Tuning a minibinder against an RCK C-terminal domain

The target is an RCK C-terminal domain-containing protein from Actinomycetota.

Target sequence: MPVVRETKLPGVGVRHDFTTEEGRDVGVLVYRDGRREIVAYNTDDPDACTTMVTLTSNDTQTMSELLGTSQVTESVGAVLHEIEGLGIEWLTVHTGSPAISTSIGDGAYRTRTGSSIVAVVRDDSTIPAPGPEFVFEEDDVIVAVGTLEGLAALHDLLAAS

Starting binder sequence: RSRKERLLKKLIRVLQYLRRNFNEETKKKGKEFLEDIEEEIEEAAEEVDDEEDEEIYEIIKILYRIIRKILSQ

All structures and binding outcomes here come from computational prediction, and none has been measured.

The first variant makes the binder mutations L8M/K69R, and its predicted affinity is essentially unaltered. Both swaps are conservative: one flexible hydrophobic side chain for another in helix 1, and one positive charge for another in helix 3. Neither the starting design nor the variant can be placed reliably on the target, so there are no contacts to compare. The starting design remains the incumbent, the best so far and the base for the next variant.

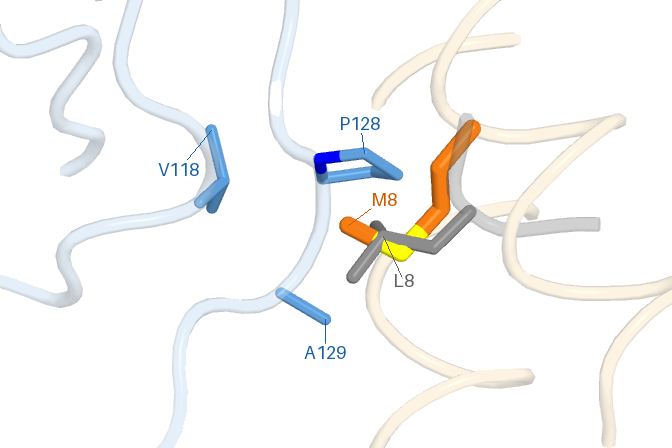
L8M near target V118, P128 and A129, with the old side chain in gray, the new one in orange and target residues in blue. Throughout, dashed lines are the polar contacts of just the one model drawn; some don't hold up in repeat predictions, and the text doesn't count them.

The L8F/L15F/I59R variant should bind the target less tightly than the incumbent. It puts aromatic rings into helix 1 and a long, charged side chain into helix 3. The binder still has no well-defined position on the target, so contacts cannot explain the decline. The mutations are dropped.

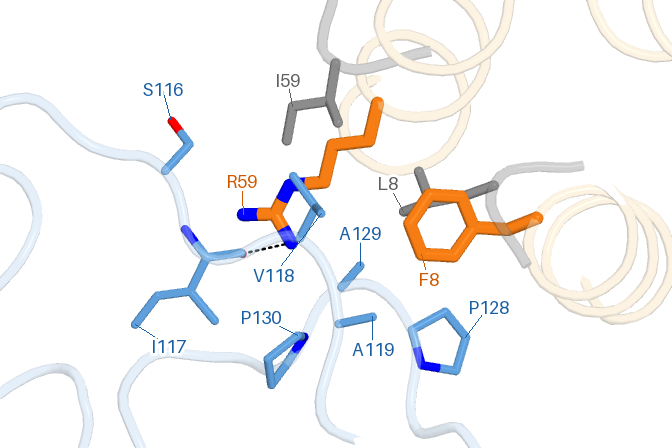
L8F and I59R with target S116 to A119 and P128 to P130.

K9L/I59N likely favors complex formation, and by a wide margin. The binder now settles into a definite pose. In helix 1, its new L9 rests against T126 and P128 on a target strand, plausibly because leucine covers their nonpolar surfaces without bringing along lysine's charge. In helix 3, its new N59 hydrogen bonds to target S116 and lies against V118. Isoleucine has no side-chain group that could make that bond. Both changes make chemical sense, though neither is tested alone, and this variant becomes the incumbent.

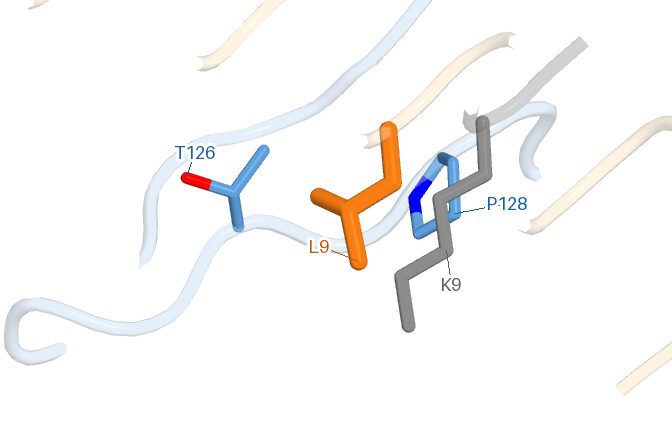
K9L with target T126 and P128.

The E5L/R19V/F22M variant shows sharply reduced binding in the prediction, and the defined pose is gone. In the incumbent, binder E5 only grazes target P128 and A129, and the loop residue F22 only grazes target Q71 and S75. Binder R19, in helix 1, is more involved, lying against target V72 and W90. Arginine can lay its long chain and flat charged tip along a tryptophan, and valine may be too short to replace it. With three mutations at once, that is only an inference.

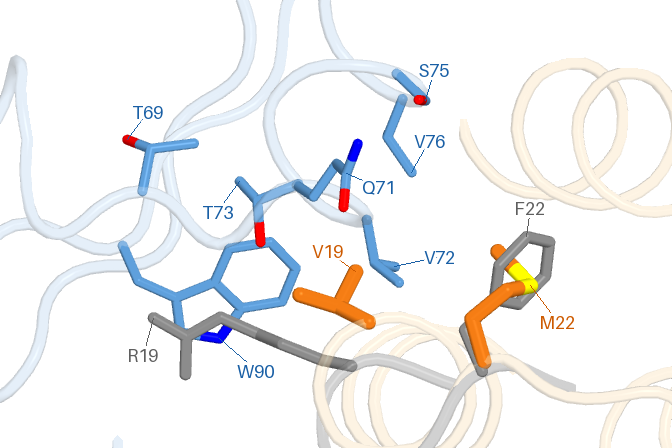
R19V and F22M with target residues including Q71, V72, S75 and W90.

Predicted binding after I12F/R65A is much weaker, with no dependable pose. Binder I12, in helix 1, had been nestled against target V118 and A119, where a rigid phenyl ring may not fit. Binder R65, in helix 3, had been touching I83 and forming a salt bridge with E84 in a target loop. Alanine has neither the reach nor the charge for those jobs. Either change could account for the loss.

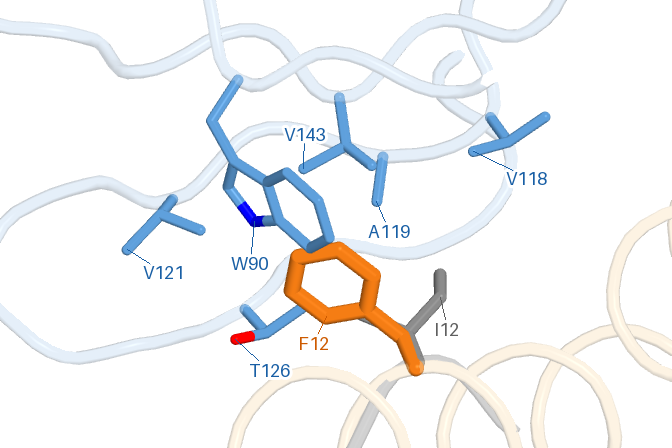
I12F overlaid on the earlier design's pose, with target residues including V118, A119 and T126.

R19Y/E55R/R65F/Q73D: a far worse binder by prediction, and one that cannot be placed with confidence. Binder E55, in helix 3, had formed a salt bridge with target R110, so arginine here would set like charges against each other. Phenylalanine at 65 gives up the salt bridge to target E84, while tyrosine at 19 replaces the arginine lying on target V72 and W90. The binder's terminal Q73 had only brushed target S75 and V79. The broken charge pairs are plausible culprits, but they are not isolated.

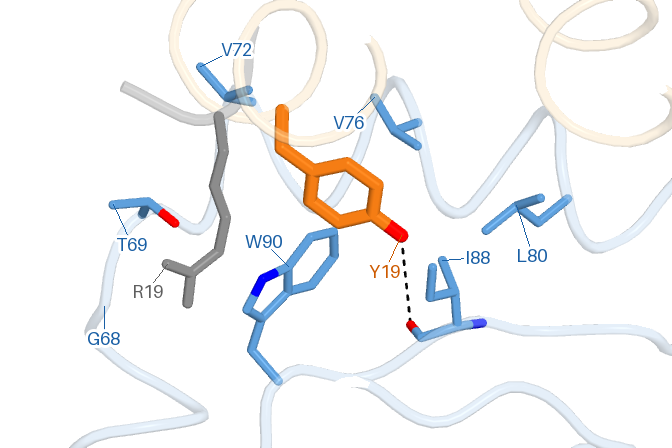
R19Y with target residues including V72, I88 and W90.

For E5D/L8M/I12E/K69T, predicted affinity is severely compromised, and the pose dissolves. Glutamate at 12 puts a charge where isoleucine met the nonpolar target residues V118 and A119, which is probably costly. Threonine at 69 replaces a lysine that lay along target V79 and I83 and paired with E82. The other two swaps are milder, altering binder L8, which touched target A129, and E5, which was at the fringe of the interface.

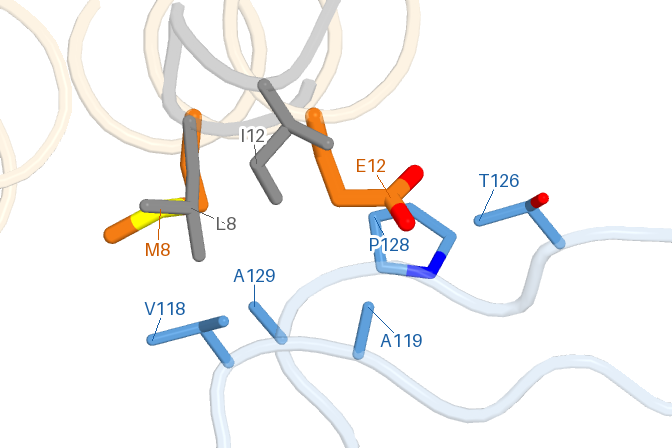
I12E and L8M with target V118, A119, T126, P128 and A129.

The E5M/L8F variant should bind much less tightly than the incumbent, and it has no clear binding mode. Both positions lie early in helix 1, where binder E5 skimmed target P128 and A129 and binder L8 leaned on A129. Large hydrophobic side chains might seem a good match for proline and alanine, but this corner may not accommodate the pair. The modest contacts being replaced do not by themselves explain so large a drop.

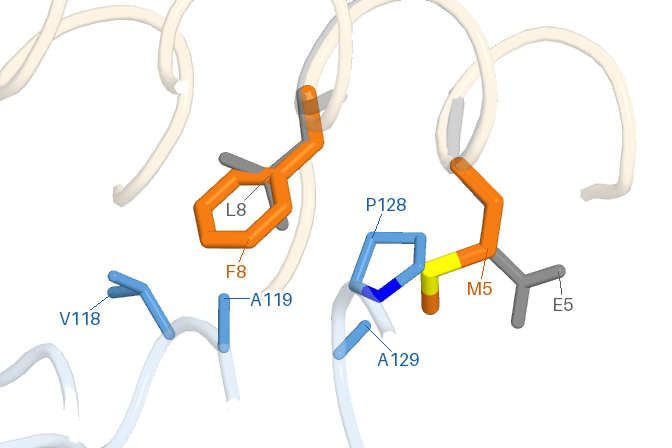
L8F and E5M overlaid on the earlier design's pose, with target V118, A119, P128 and A129.

Q16F/N23T/E24L likely disfavors complex formation strongly, leaving the binder's placement uncertain. Binder Q16, in helix 1, had hydrogen bonded to target T126, and phenylalanine puts a bulky nonpolar ring in that polar spot. Binder N23 and E24, in a loop and at the start of helix 2, had no consistent contact with the target. That makes position 16 the natural suspect, although the other two could act through the binder's own fold.

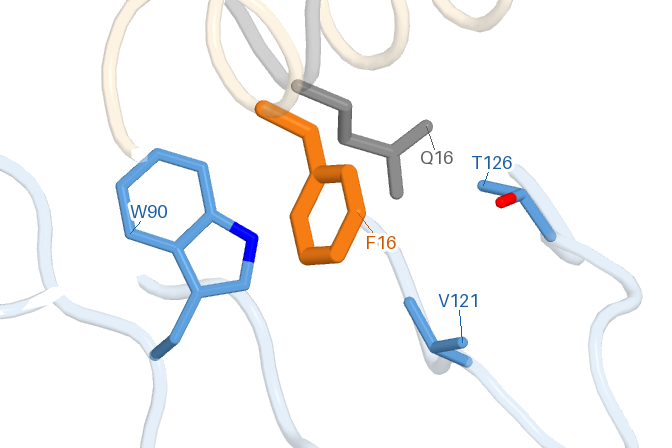
Q16F overlaid on the earlier design's pose, with target W90, V121 and T126.

The R1Y/R19E/E25R variant shows greatly reduced binding in the model, although it keeps a defined pose. Tyrosine at the binder's N-terminus touches target P128 just as arginine did, and position 25 in helix 2 stays out of the interface. Glutamate at 19 still meets target W90 but no longer reaches V72. A shorter, negative side chain may be a poor partner for the electron-rich tryptophan ring, though the contact changes are small for such a decline.

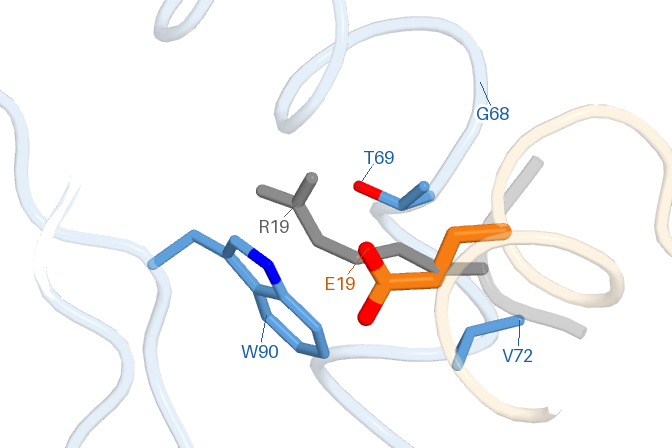
R19E with target G68, T69, V72 and W90.

Binding after E5R/L8R/R19E/L63K is predicted to be far weaker, and no reliable pose survives. Besides replacing the arginine on target V72 and W90 again, this variant brings positive charges to nonpolar surfaces. Binder positions 5 and 8 faced the target's P128 and A129 corner, and L63 in helix 3 lightly touched target I88 and V145. These residues offer no compensating charge, so covering them with arginine or lysine is probably unfavorable.

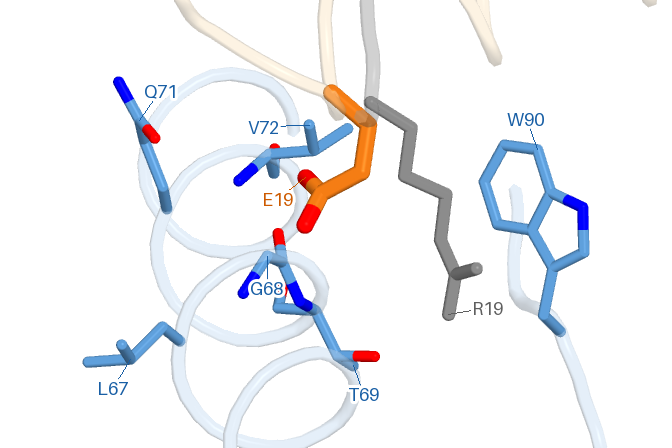
R19E overlaid on the earlier design's pose, with target residues including Q71, V72 and W90.

R19Y/I70L: a worse binder in the prediction, with a shifted pose. Tyrosine at 19 keeps the contact with target W90 but loses V72. In helix 3, binder I70 had skimmed target V76 and V79, whereas the new leucine meets H81. Binder I12 also moves from target V118 to T126. These chemically reasonable swaps seem to reseat the binder less favorably, though it is unclear which drives the move.

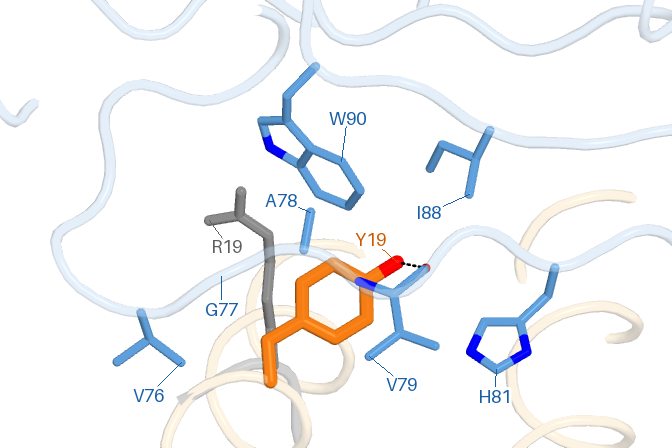
R19Y, with the old binder overlaid on the new pose and target residues including V76, V79, H81 and W90.

With L8T/Q16E/E40D, predicted affinity is improved. The smaller threonine at binder position 8 sits against target P128, where leucine had touched A129. Glutamate at 16 gives up the hydrogen bond to target T126 and only brushes W90, V121 and T126, so that bond is evidently dispensable here. Position 40, in helix 2, makes no regular target contact before or after. Elsewhere, binder L63 gains a contact with target V118 as I12 loses its own. A smaller residue at 8 may let the helices settle differently, but the credit belongs to the set, which becomes the incumbent.

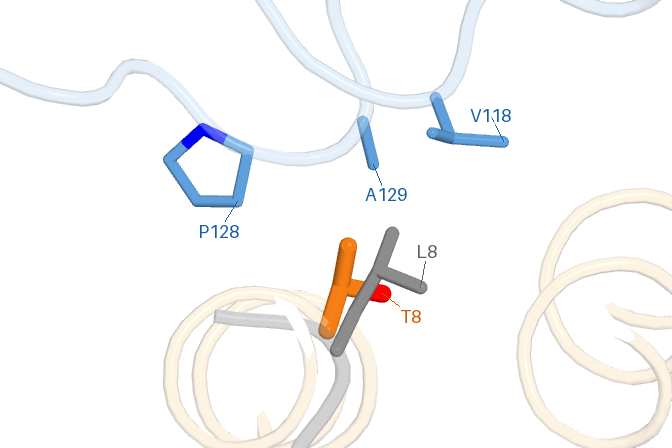
L8T with target V118, P128 and A129.

The I12A/E55N variant should bind far less tightly than the new incumbent, and its pose is no longer well defined. Binder I12 had been resting on target A119 and T126, and alanine probably leaves a gap there. Binder E55 had both lain against target R110 and formed a salt bridge with it. Asparagine is still polar, but it is shorter and neutral. Support is thus removed from helices 1 and 3 at once.

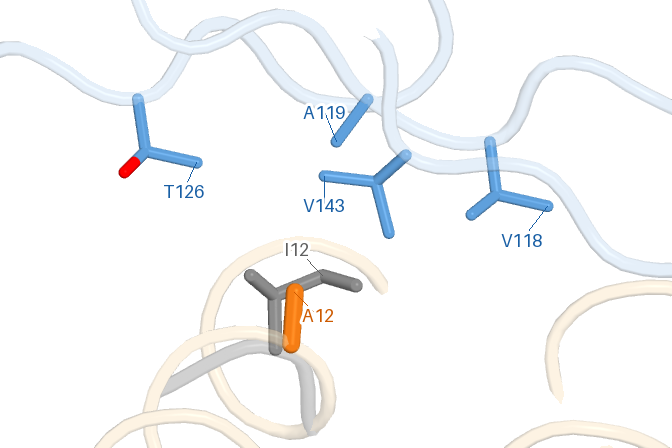
I12A overlaid on the earlier design's pose, with target V118, A119, T126 and V143.

L15F/E16T/I56D/K69Y likely disfavors complex formation by a large margin, though the binder stays docked. Phenylalanine at 15, in helix 1, extends leucine's contact with target W90 to V72 and I88, while threonine at 16 just brushes W90. In helix 3, aspartate at 56 loses the nonpolar contact isoleucine made with target A129. Tyrosine at 69 lies against target A78, V79 and E82, but gives up lysine's contact with I83 and its salt bridge to E82. The extra aromatic contacts apparently do not make up for the losses.

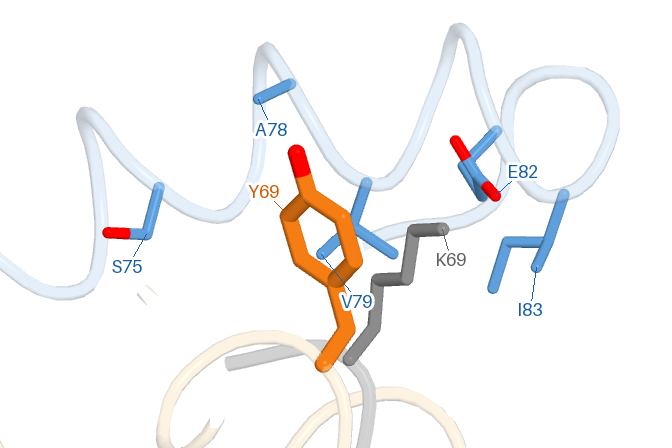
K69Y with target S75, A78, V79, E82 and I83.

The I12L/E16L/F22Y/E55I variant shows much poorer predicted binding, with no trustworthy pose. Isoleucine at 55 cannot form the salt bridge to target R110. Leucine at 12 keeps the hydrophobic character but changes the branching presented to target A119 and T126. Binder E16 had only light contact with target W90, V121 and T126, as had F22 with S75. Since position 55 changes too, this does not establish that leucine is unacceptable at 12.

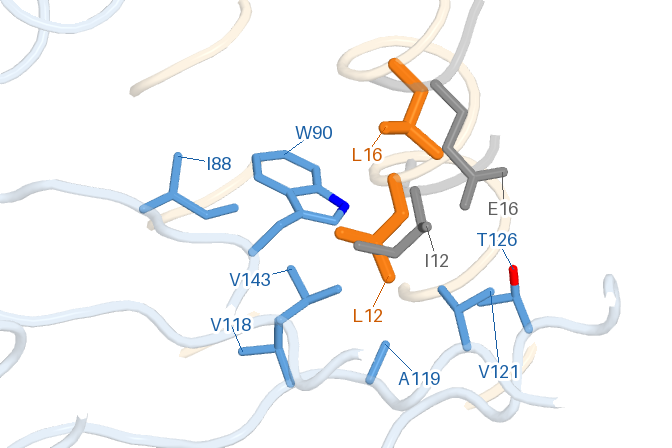
I12L and E16L with target residues including W90, A119, V121 and T126.

Modelled binding after R13L/E52F/K69Y is much weaker, although a pose is retained. Binder position 13, in helix 1, stays clear of the target, and phenylalanine at 52, in helix 3, adds a contact with target G131. Tyrosine at 69 preserves lysine's contacts with target V79 and I83 but cannot form its salt bridge with E82. Both variants carrying this tyrosine fare badly, which suggests that lysine suits the site better, though other mutations accompany it each time.

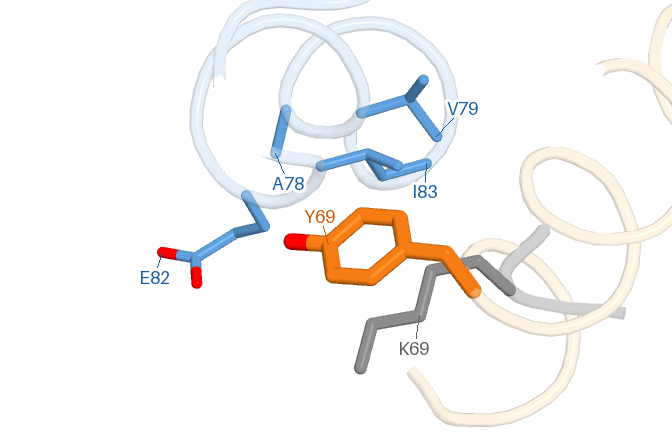
K69Y with target A78, V79, E82 and I83.

R1M/E5Q/E42R/I62T: a better binder by prediction. Methionine at 1 keeps the contact with target P128. Where binder E5 only grazed the target, Q5 now lies against P128 and hydrogen bonds to its backbone. Glutamine's amide can donate a hydrogen bond to a carbonyl, which charged glutamate cannot, so this is a plausible source of the gain. Threonine at 62, in helix 3, keeps isoleucine's contact with target V145 but loses L86, and position 42 in helix 2 remains outside the interface. Binder R19 also lets go of target V72, and K69 of V79. All four mutations pass into the new incumbent.

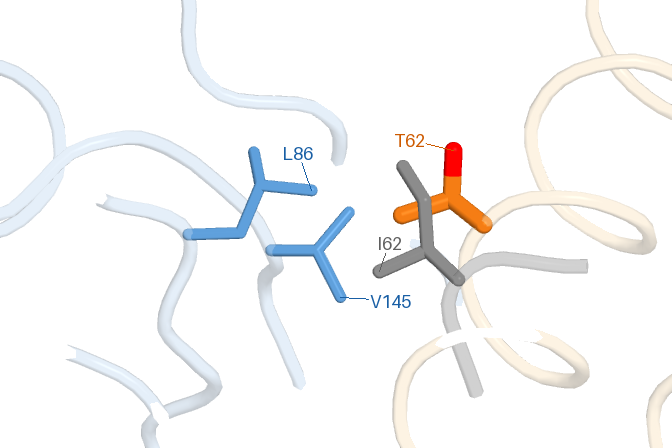
I62T with target L86 and V145.

For L9I/E16M/R19F/Q73K, predicted affinity is heavily compromised, and the binder loses its defined placement. Isoleucine at 9 reshapes the side chain that covered target T126 and P128, and phenylalanine displaces the arginine on target W90. Methionine at 16 makes a lightly touching polar position hydrophobic, and lysine at 73 brings a charge to where glutamine rested on target V79. Any of these could contribute, and none is kept.

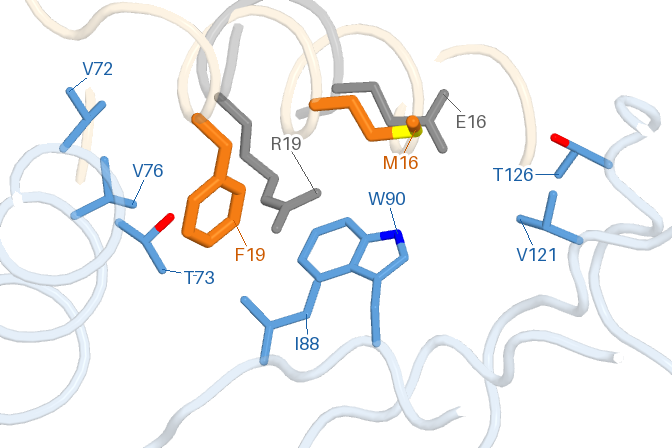
R19F and E16M with target residues including V72, W90, V121 and T126.

The best design overall combines K9L/I59N, L8T/Q16E/E40D and R1M/E5Q/E42R/I62T. It is predicted to bind far better than the starting design, with a confidently modelled interface.

Final binder sequence: MSRKQRLTLKLIRVLEYLRRNFNEETKKKGKEFLEDIEEDIREAAEEVDDEEDEEIYENIKTLYRIIRKILSQ

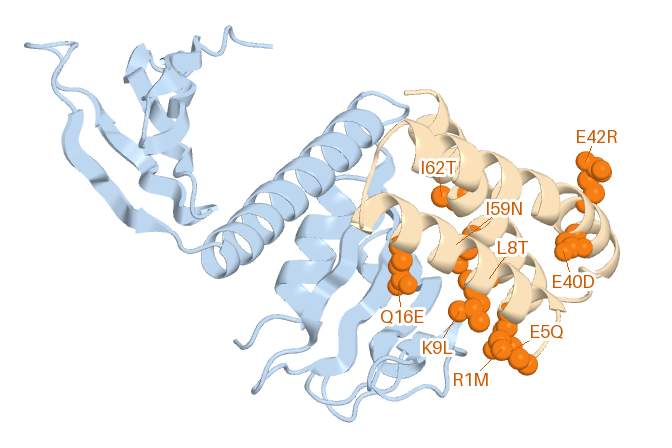
The final complex, with the target in pale blue, the binder in pale orange and side chains that differ from the start as orange spheres.

The predictions favor a binder that meets this target with helices 1 and 3. On helix 1 and the N-terminus, M1, Q5, T8 and L9 gather around target P128, with a backbone hydrogen bond from glutamine, a compact residue at 8 and leucine extending to target T126. Binder I12 supplies a medium-sized hydrophobic side chain for target A119, and R19 lies on target W90. Every variant that replaces either fares worse, though always alongside other mutations.

On helix 3, the predictions favor a small polar amide at 59 for target S116, a negative charge at 55 for target R110 and a positive one at 65 for target E84. Nonpolar contacts fill in around these: binder I56 on target A129, T62 on V145, L63 on V118, I66 on L80, and I70 on V76 and L80. Binder K69 on target I83 and Q73 on V79 complete that end.

The modelled outcomes argue against breaking the charge pairs at 55 and 65, putting charges at binder positions 8, 12, 56 or 63, and adding aromatic bulk simply to touch more of the target. Because the mutations all come in groups, these are patterns across variants, and each single-residue preference remains an inference.